Mutating a nanobody against a CBS domain-containing protein

Target, a CBS domain-containing protein from Candidatus Glassbacteria (possibly a single domain of it): MEKVSDMLKVKGSQVLTIYEDKTIADAVAVLVEHNIGSLIVMDHQHKIAGIITERDVLRLTHRHSRDFLGLKVKDGMTRKDDLIVGVLEDTLDYIMQVMTQNKIRHVPIIQGERLLGLLSIGDVVKAQLHAATTENHYLRDYLGDKYPA

Starting nanobody: QVQLVESGGGLVQAGGSLKVSCAASGRTISTYTVAWFRQAPGKEREFVSGIRRDDYTYYADSVKGRFTISRDNTKNTVSLQMDSLKPEDTAVYYCAASPGGRLRGVKPEFFDYWGQGTQVTVSS

Folding the sequences together gives this model.
Amino acid sequence: MEKVSDMLKVKGSQVLTIYEDKTIADAVAVLVEHNIGSLIVMDHQHKIAGIITERDVLRLTHRHSRDFLGLKVKDGMTRKDDLIVGVLEDTLDYIMQVMTQNKIRHVPIIQGERLLGLLSIGDVVKAQLHAATTENHYLRDYLGDKYPA
Amino acid sequence: QVQLVESGGGLVQAGGSLKVSCAASGRTISTYTVAWFRQAPGKEREFVSGIRRDDYTYYADSVKGRFTISRDNTKNTVSLQMDSLKPEDTAVYYCAASPGGRLRGVKPEFFDYWGQGTQVTVSS
């Protein structure tokens, strides 16, 4: 089965990040400008502090009493202690199960304390669809050889 | 499904050392995140130390520098070496395992499998 390591070779390891002391407005600007759904949040020691997603921002907009755009990223993010992560040896099927069971759309990939990449549910679905399409193409070619028109 | 059994608890004088072990059966322990939790009378279960599938180890601040978590894949065990023990380390120590992965899994609800616990008592 295809592994996270295989996926990162294709996708690459570049991940957009933001410092935890930036504002939600800063985070929204990056998400919109780059048309992406999440940012890895870093502390100033270059360690992972958490993740901030479009869904997190949406939850903040539901608040009735305050201008949430001035809040710090660290006040709205999923903190590192709650952060679900993957490793290079994980299969894409396992990552997909984790995403669906935990209702999350992004999984950071780590080794020790090092951030290696980020997988979205879109990345995993595209890879699984490509694998299924390739297998189907081989089966049709095989069946075409056996049953020529 | 993994089954976990703790051992090695006992009575020790303050300043002493003790090693507790968690033996796994049914599955290979190296594919799990394993953590030690402890619960003193009248207190909530608290995180002590963890070891991830990628061998990354992490500790509660209260035990950092005194406790060492390790995994022995040959014996299918995870151990906690506890040095410089204090009376406040007195608790039932629980081994817990999760096939899922957190960056730092420190909450009891992150773990699916639990052992029965082993008593550690540190006398002054």

The site spanned the target's acidic D81 and D82, its loop from L83 to D90, a helix bearing Y94, and a patch around I110, G112 and E113. The nanobody's CDR3 paired with the backbone of target L83 and V85, while CDR2 reached target D90 and the I110 patch. Residues are numbered sequentially along each chain, not by an antibody scheme.

All structures and binding effects described here were predicted by computation, not measured in a laboratory. Each variant was made from and compared with the template, the best design up to that point. Mutations always refer to the nanobody.

The first variant, P99Y+V106A, was predicted to impair binding. In the template's CDR3, the backbone of P99 hydrogen-bonded to target Y94, and V106 rested against target D81. The variant could not be placed reliably on the target, so there were no contacts to show whether the added ring or the trimmed side chain was responsible.

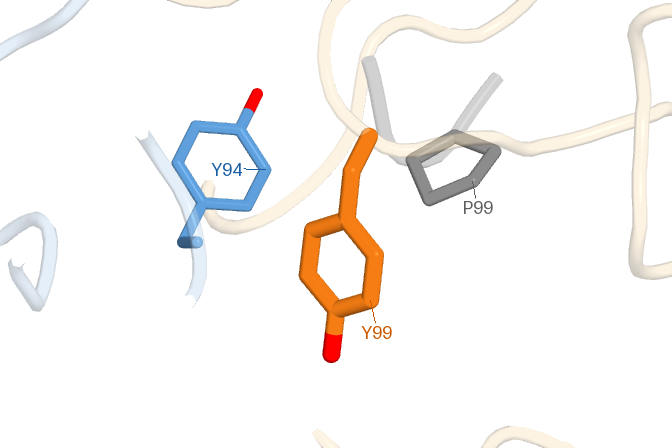
P99Y beside target Y94, with the old side chain in gray, the new one in orange and the target in blue. Here and below, any dashes link polar atoms that lie close in one sampled model; the discussion ignores those that don't recur across predictions.

With R53L, predicted binding was much weaker. R53 in CDR2 had formed a salt bridge with target D90, which an uncharged leucine cannot make. No dependable binding geometry emerged, suggesting that the charge pair helped hold the loop on the target.

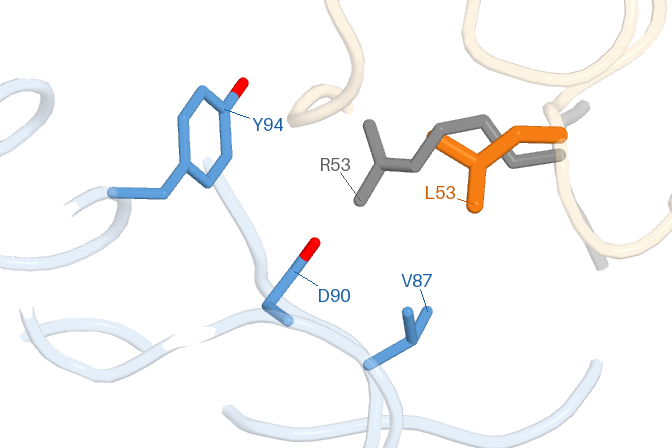
R53L with target V87, D90 and Y94.

R53N+Y56H was expected to be a far weaker binder, and its placement was uncertain. Asparagine is polar but lacks the length and charge that arginine brought to target D90. Histidine is smaller than the tyrosine that had lain against target G112 and E113 and hydrogen-bonded to the latter. Either change could have contributed.

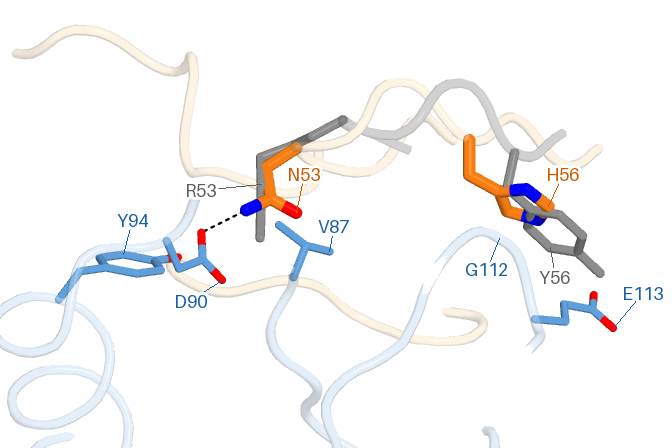
R53N+Y56H with target V87, D90, Y94, G112 and E113.

G101R made the modelled interaction weaker. The arginine kept the glycine's main-chain hydrogen bond with target V85 but added no contact of its own, and nanobody D54 lost its bond to the backbone of target G112. A bulky residue in place of a flexible glycine may have shifted how the loops sat.

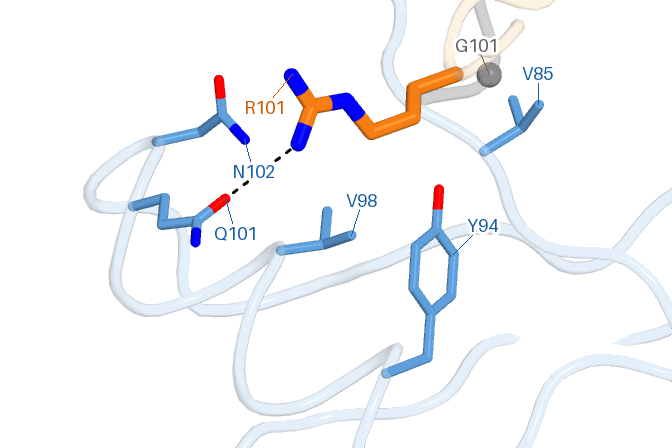
G101R among target V85, Y94, V98, Q101 and N102.

Predicted binding was reduced by R52Y. The arginine had lain along target I110 and hydrogen-bonded to the backbone of target G112. A rigid ring may be less able to do both jobs than a long, flexible side chain, although the modelled complex was too uncertain to confirm this.

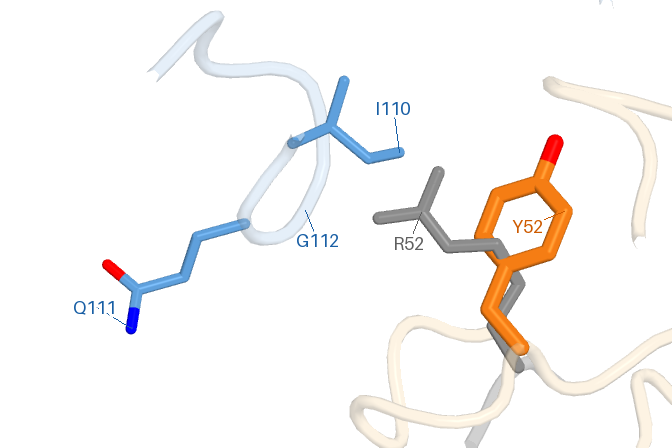
R52Y near target I110, Q111 and G112.

P99F+F110L left predicted binding about unchanged. Where proline had offered a backbone hydrogen bond, phenylalanine spread across Y94, Q97, V98 and Q101 on the target's helix. Meanwhile, leucine only grazed target D81 and D82, against which the old ring had packed. A gain at one position may have cancelled a loss at the other, and the template was retained.

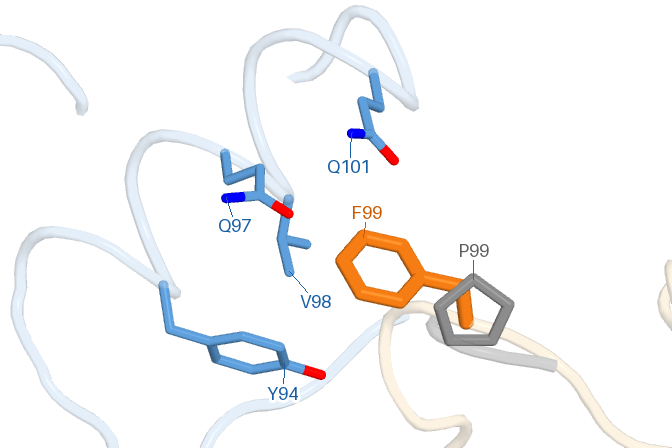
P99F against target Y94, Q97, V98 and Q101, with the old nanobody superimposed on the new pose.

For Y56R+L103Y, predicted binding was weaker. The pair removed the tyrosine that bonded to target E113 and enlarged the leucine that nestled among target I48, K80 and L83. Arginine could in principle pair with that glutamate, but no reliable arrangement was found, and the two effects could not be separated.

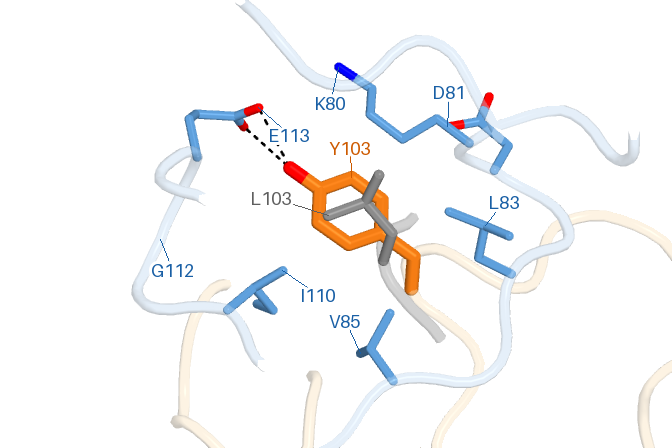
L103Y with target K80, L83, V85, I110 and E113.

R52Y+L103Y was predicted to impair binding and gave no trustworthy placement. It replaced both the arginine that gripped target I110 and G112 and the leucine beside target K80. Since R52Y had been unfavorable alone, the result said little about tyrosine at nanobody position 103.

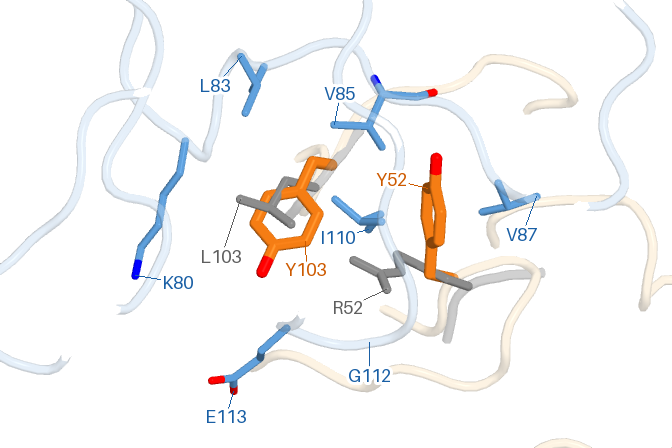
R52Y+L103Y with target K80, L83, V85, I110 and G112.

P99F+F110Y was expected to be a stronger binder. Nanobody F99 again covered the target's helix, while Y110 kept a ring against target D82 and added a hydrogen bond to it. The backbones of nanobody T31 and G100 now bonded to target Y94, and nanobody R53 to the backbone of target V85. In exchange, nanobody V106 left target D81, and nanobody K107 lost its salt bridge with target D82.

This variant differed from P99F+F110L only at position 110, so tyrosine outperformed leucine there, plausibly because its hydroxyl suits a carboxylate. The separate contribution of P99F remained unknown. Both mutations entered the template.

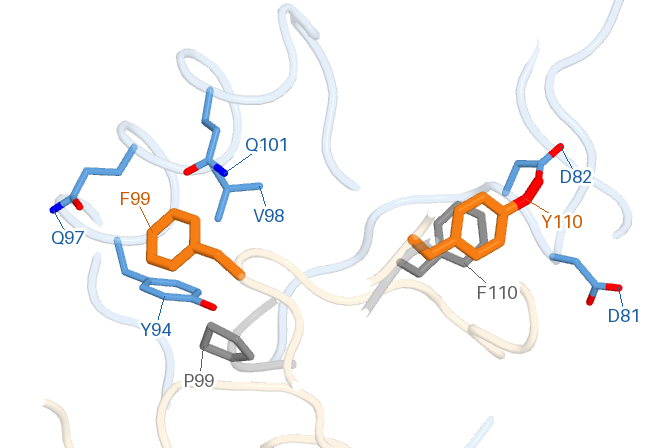
P99F+F110Y with target D81, D82, Y94, Q97, V98 and Q101.

The modelled interaction became much weaker with D55G+R102N. Nanobody position 55 had no stable contact before or after. Nanobody R102, however, had stretched along target D82, L83 and I84 and bonded to the backbone of D82, whereas the shorter asparagine merely brushed this segment. That loss was a likely cause, though the glycine might also have loosened CDR2.

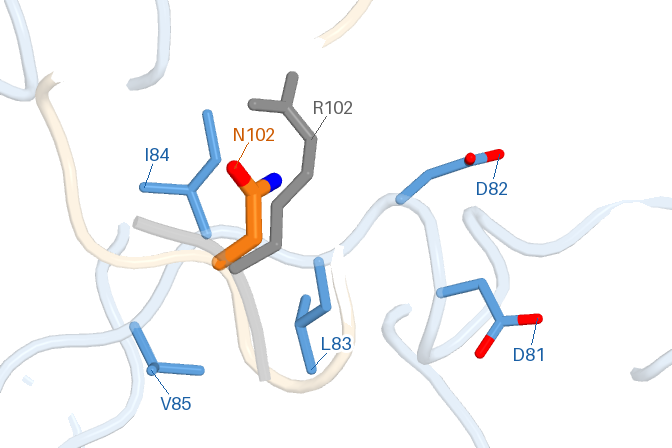
R102N along target D81, D82, L83, I84 and V85.

R102L on its own sharply reduced predicted binding. Leucine hardly reached target L83, I84 and V85, and its side chain could not donate a hydrogen bond. Nanobody V106 and K107 recovered their earlier contacts, but R53 lost its bond to target V85. Despite its hydrophobic residues, this target segment seemed to favor arginine's length and polar tip.

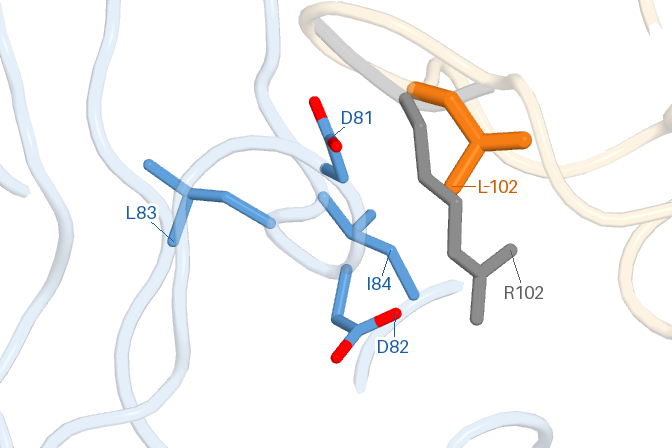
R102L along target D81, D82, L83 and I84.

After R104L, predicted binding was essentially the same. Nanobody R104 had formed a salt bridge with target D81 in the starting design, but in the current template it only skimmed that residue, as did leucine. There was apparently little left to lose, and the mutation was not kept.

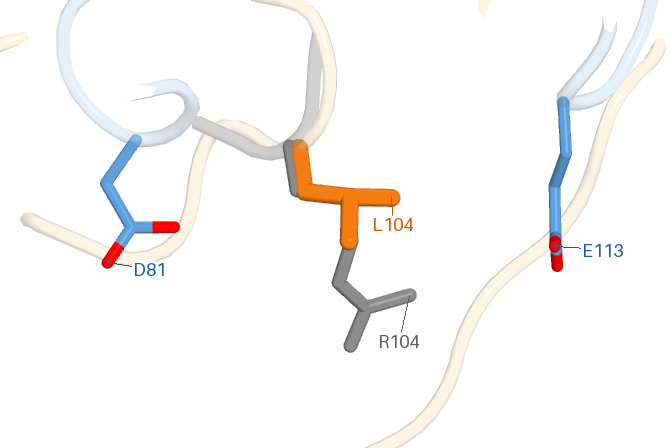
R104L near target D81 and E113.

L103I was predicted to improve binding and was carried forward. In the template, leucine touched target K80 and V85. Isoleucine kept those contacts and extended to target I110 and E113, although the main-chain bond with target L83 disappeared. Nanobody Y110 also gained a bond to the backbone of target D81, while nanobody R102 drew away from target L83. The two side chains are isomers, so the benefit probably came from shape rather than size.

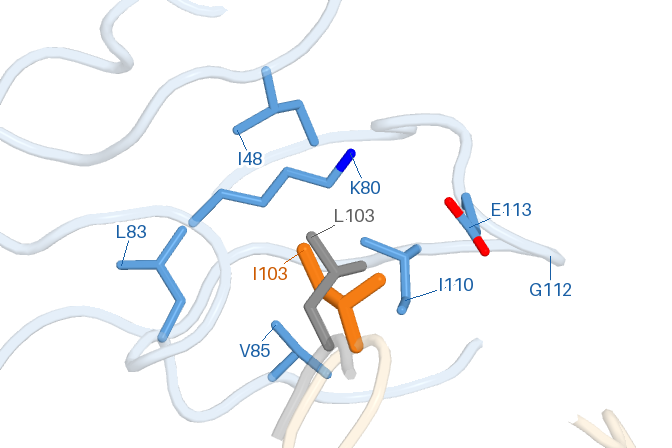
L103I among target I48, K80, L83, V85, I110 and E113.

With T31R+I103W, the modelled interaction got stronger, and this variant became the template. Tryptophan lay among target I48, K80, D81, V85, I110, E113 and L115, hydrogen-bonded to E113 and restored the main-chain bond with target L83. Nanobody D54 and R104 gained bonds to the backbones of target G112 and D81, respectively, while nanobody R53 and Y110 lost bonds to target Y94 and D81.

In CDR1, R31 simply kept threonine's backbone bond to target Y94. The contacts therefore pointed toward the indole, a broad hydrophobic ring system with a hydrogen-bond donor, but neither mutation was tested alone.

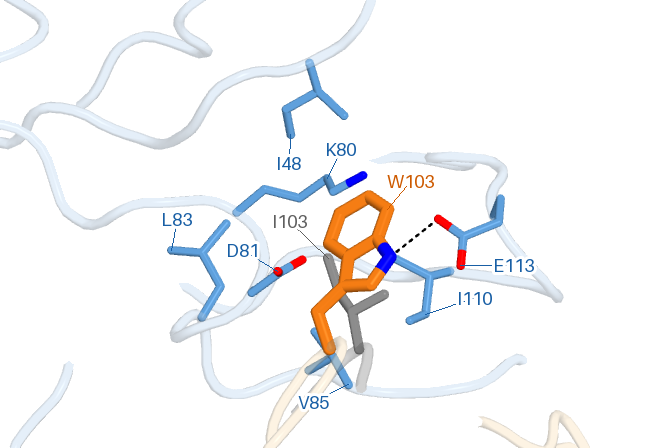
I103W among target I48, K80, D81, L83, V85, I110 and E113.

R102M+Y110N was expected to be a weaker binder. Methionine preserved packing against target D82 and L83 but lost arginine's hydrogen bond and its contact with target I84. Asparagine made no lasting contact where tyrosine had engaged target D82. The penalty was milder than for R102L, perhaps because methionine mimics arginine's long stem, although the templates differed and the second mutation blurred the comparison.

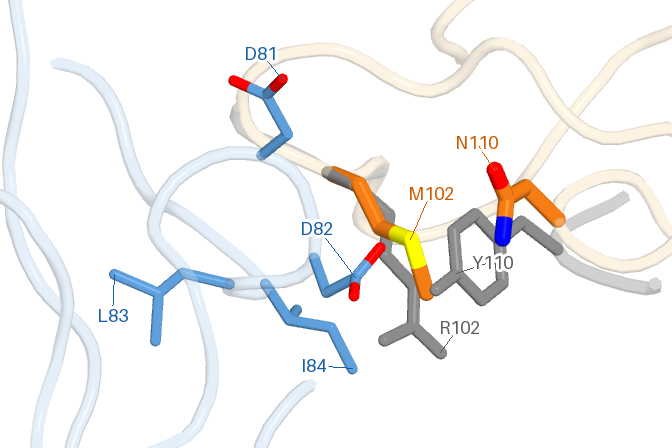
R102M+Y110N with target D81, D82, L83 and I84.

Predicted binding was far weaker for Y56L+W103T. Leucine still touched target G112 but no longer engaged E113. Threonine kept the main-chain bond with target L83, stayed against target K80 and D81, and bonded to the backbone of K80, yet it gave up the hydrophobic contacts with target I48, V85, I110 and L115. Both positions thus lost packing and their bonds to target E113, which probably outweighed the gains.

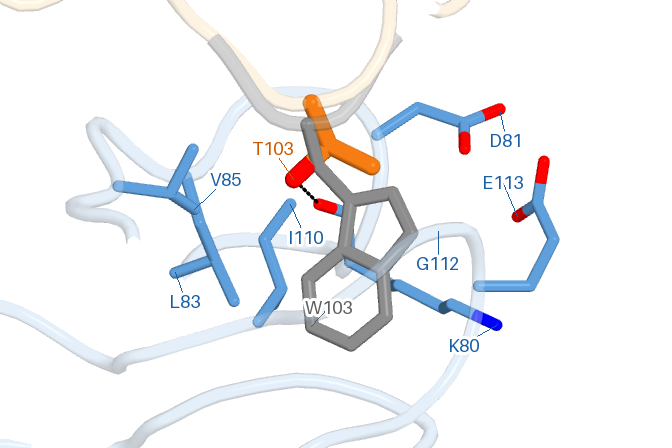
W103T with target K80, D81, L83, V85, I110 and E113.

D54I was predicted to impair binding severely. Aspartate had sat against target V87 and hydrogen-bonded to the backbone of target G112. Isoleucine lost that bond and, although hydrophobic, scarcely met the valine. Nanobody R53 traded its bond to target V85 for one to target Y94, and nanobody Y56 stopped packing against target E113, suggesting a disturbance across CDR2.

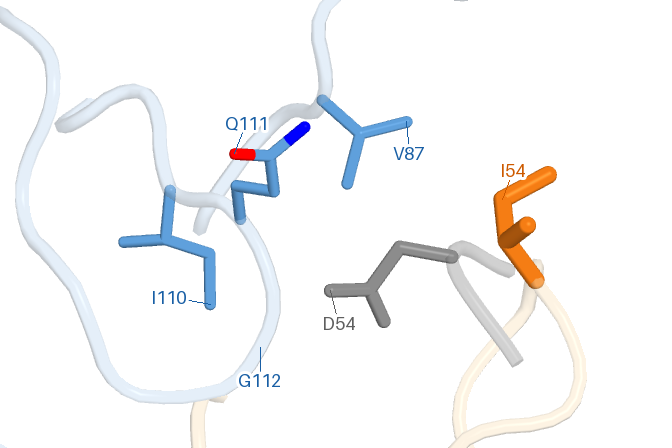
D54I near target V87, I110, Q111 and G112.

R53V greatly reduced predicted binding. Arginine had combined the salt bridge to target D90 with a bond to the backbone of target V85 and packing against target Y94. Valine offered only contact with target V87. As in the leucine and asparagine variants, a shorter, neutral side chain seemed unable to stand in for it.

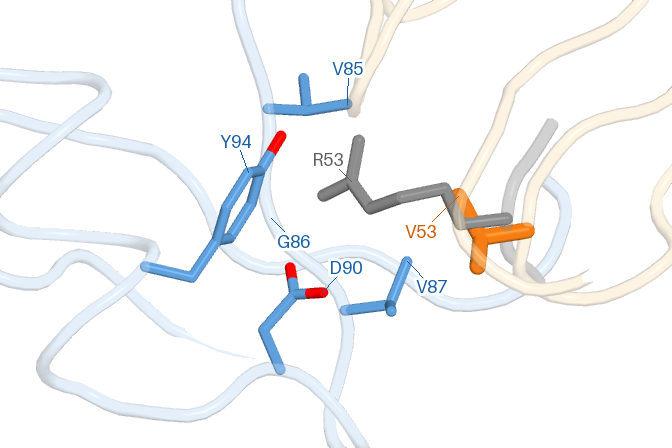
R53V with target V85, G86, V87, D90 and Y94.

The best design overall carried T31R+P99F+L103W+F110Y relative to the start. It was expected to be a much stronger binder than the starting nanobody, and its interface was modelled with confidence.

Final nanobody: QVQLVESGGGLVQAGGSLKVSCAASGRTISRYTVAWFRQAPGKEREFVSGIRRDDYTYYADSVKGRFTISRDNTKNTVSLQMDSLKPEDTAVYYCAASFGGRWRGVKPEYFDYWGQGTQVTVSS

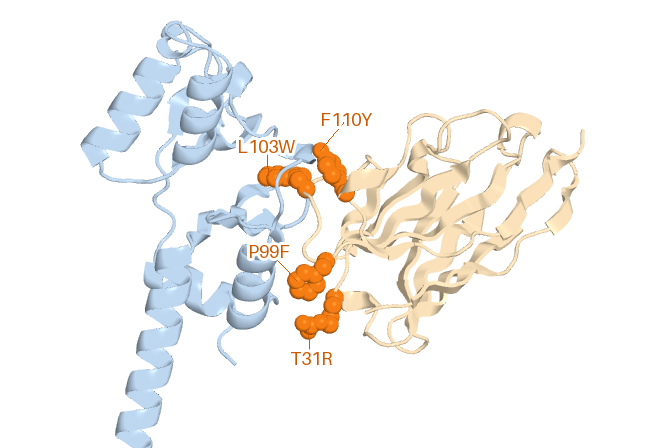
The whole final complex, with the target in pale blue, the nanobody in pale orange and the side chains that differ from the start as orange spheres.

Against this target, the predictions favored keeping the nanobody's CDR2 intact: R53 to pair with target D90, R52 and D54 to bond to the backbone of target G112, and Y56 to engage target E113. In CDR3, they favored glycine at 101 and arginine at 102, running along target D82 to V85, with aromatic residues around them. Nanobody F99 covered the helix at target Y94, W103 filled the space between target K80, V85 and I110 while bonding to E113, and nanobody Y110 offered a hydroxyl to target D82. These aromatics arrived in paired mutations, so their individual contributions remained inferences.

Nanobody position 104 tolerated leucine, and position 31 made its contact through the backbone. The changes to avoid, according to the predictions, were shorter, neutral residues at nanobody positions 53 and 102, isoleucine at 54, tyrosine at 52, arginine at 101, and shrinking 56 and 103 together. Hydrophobic bulk fared best where it widened the contact without displacing the side chains that bonded to the target's acidic groups and exposed backbone.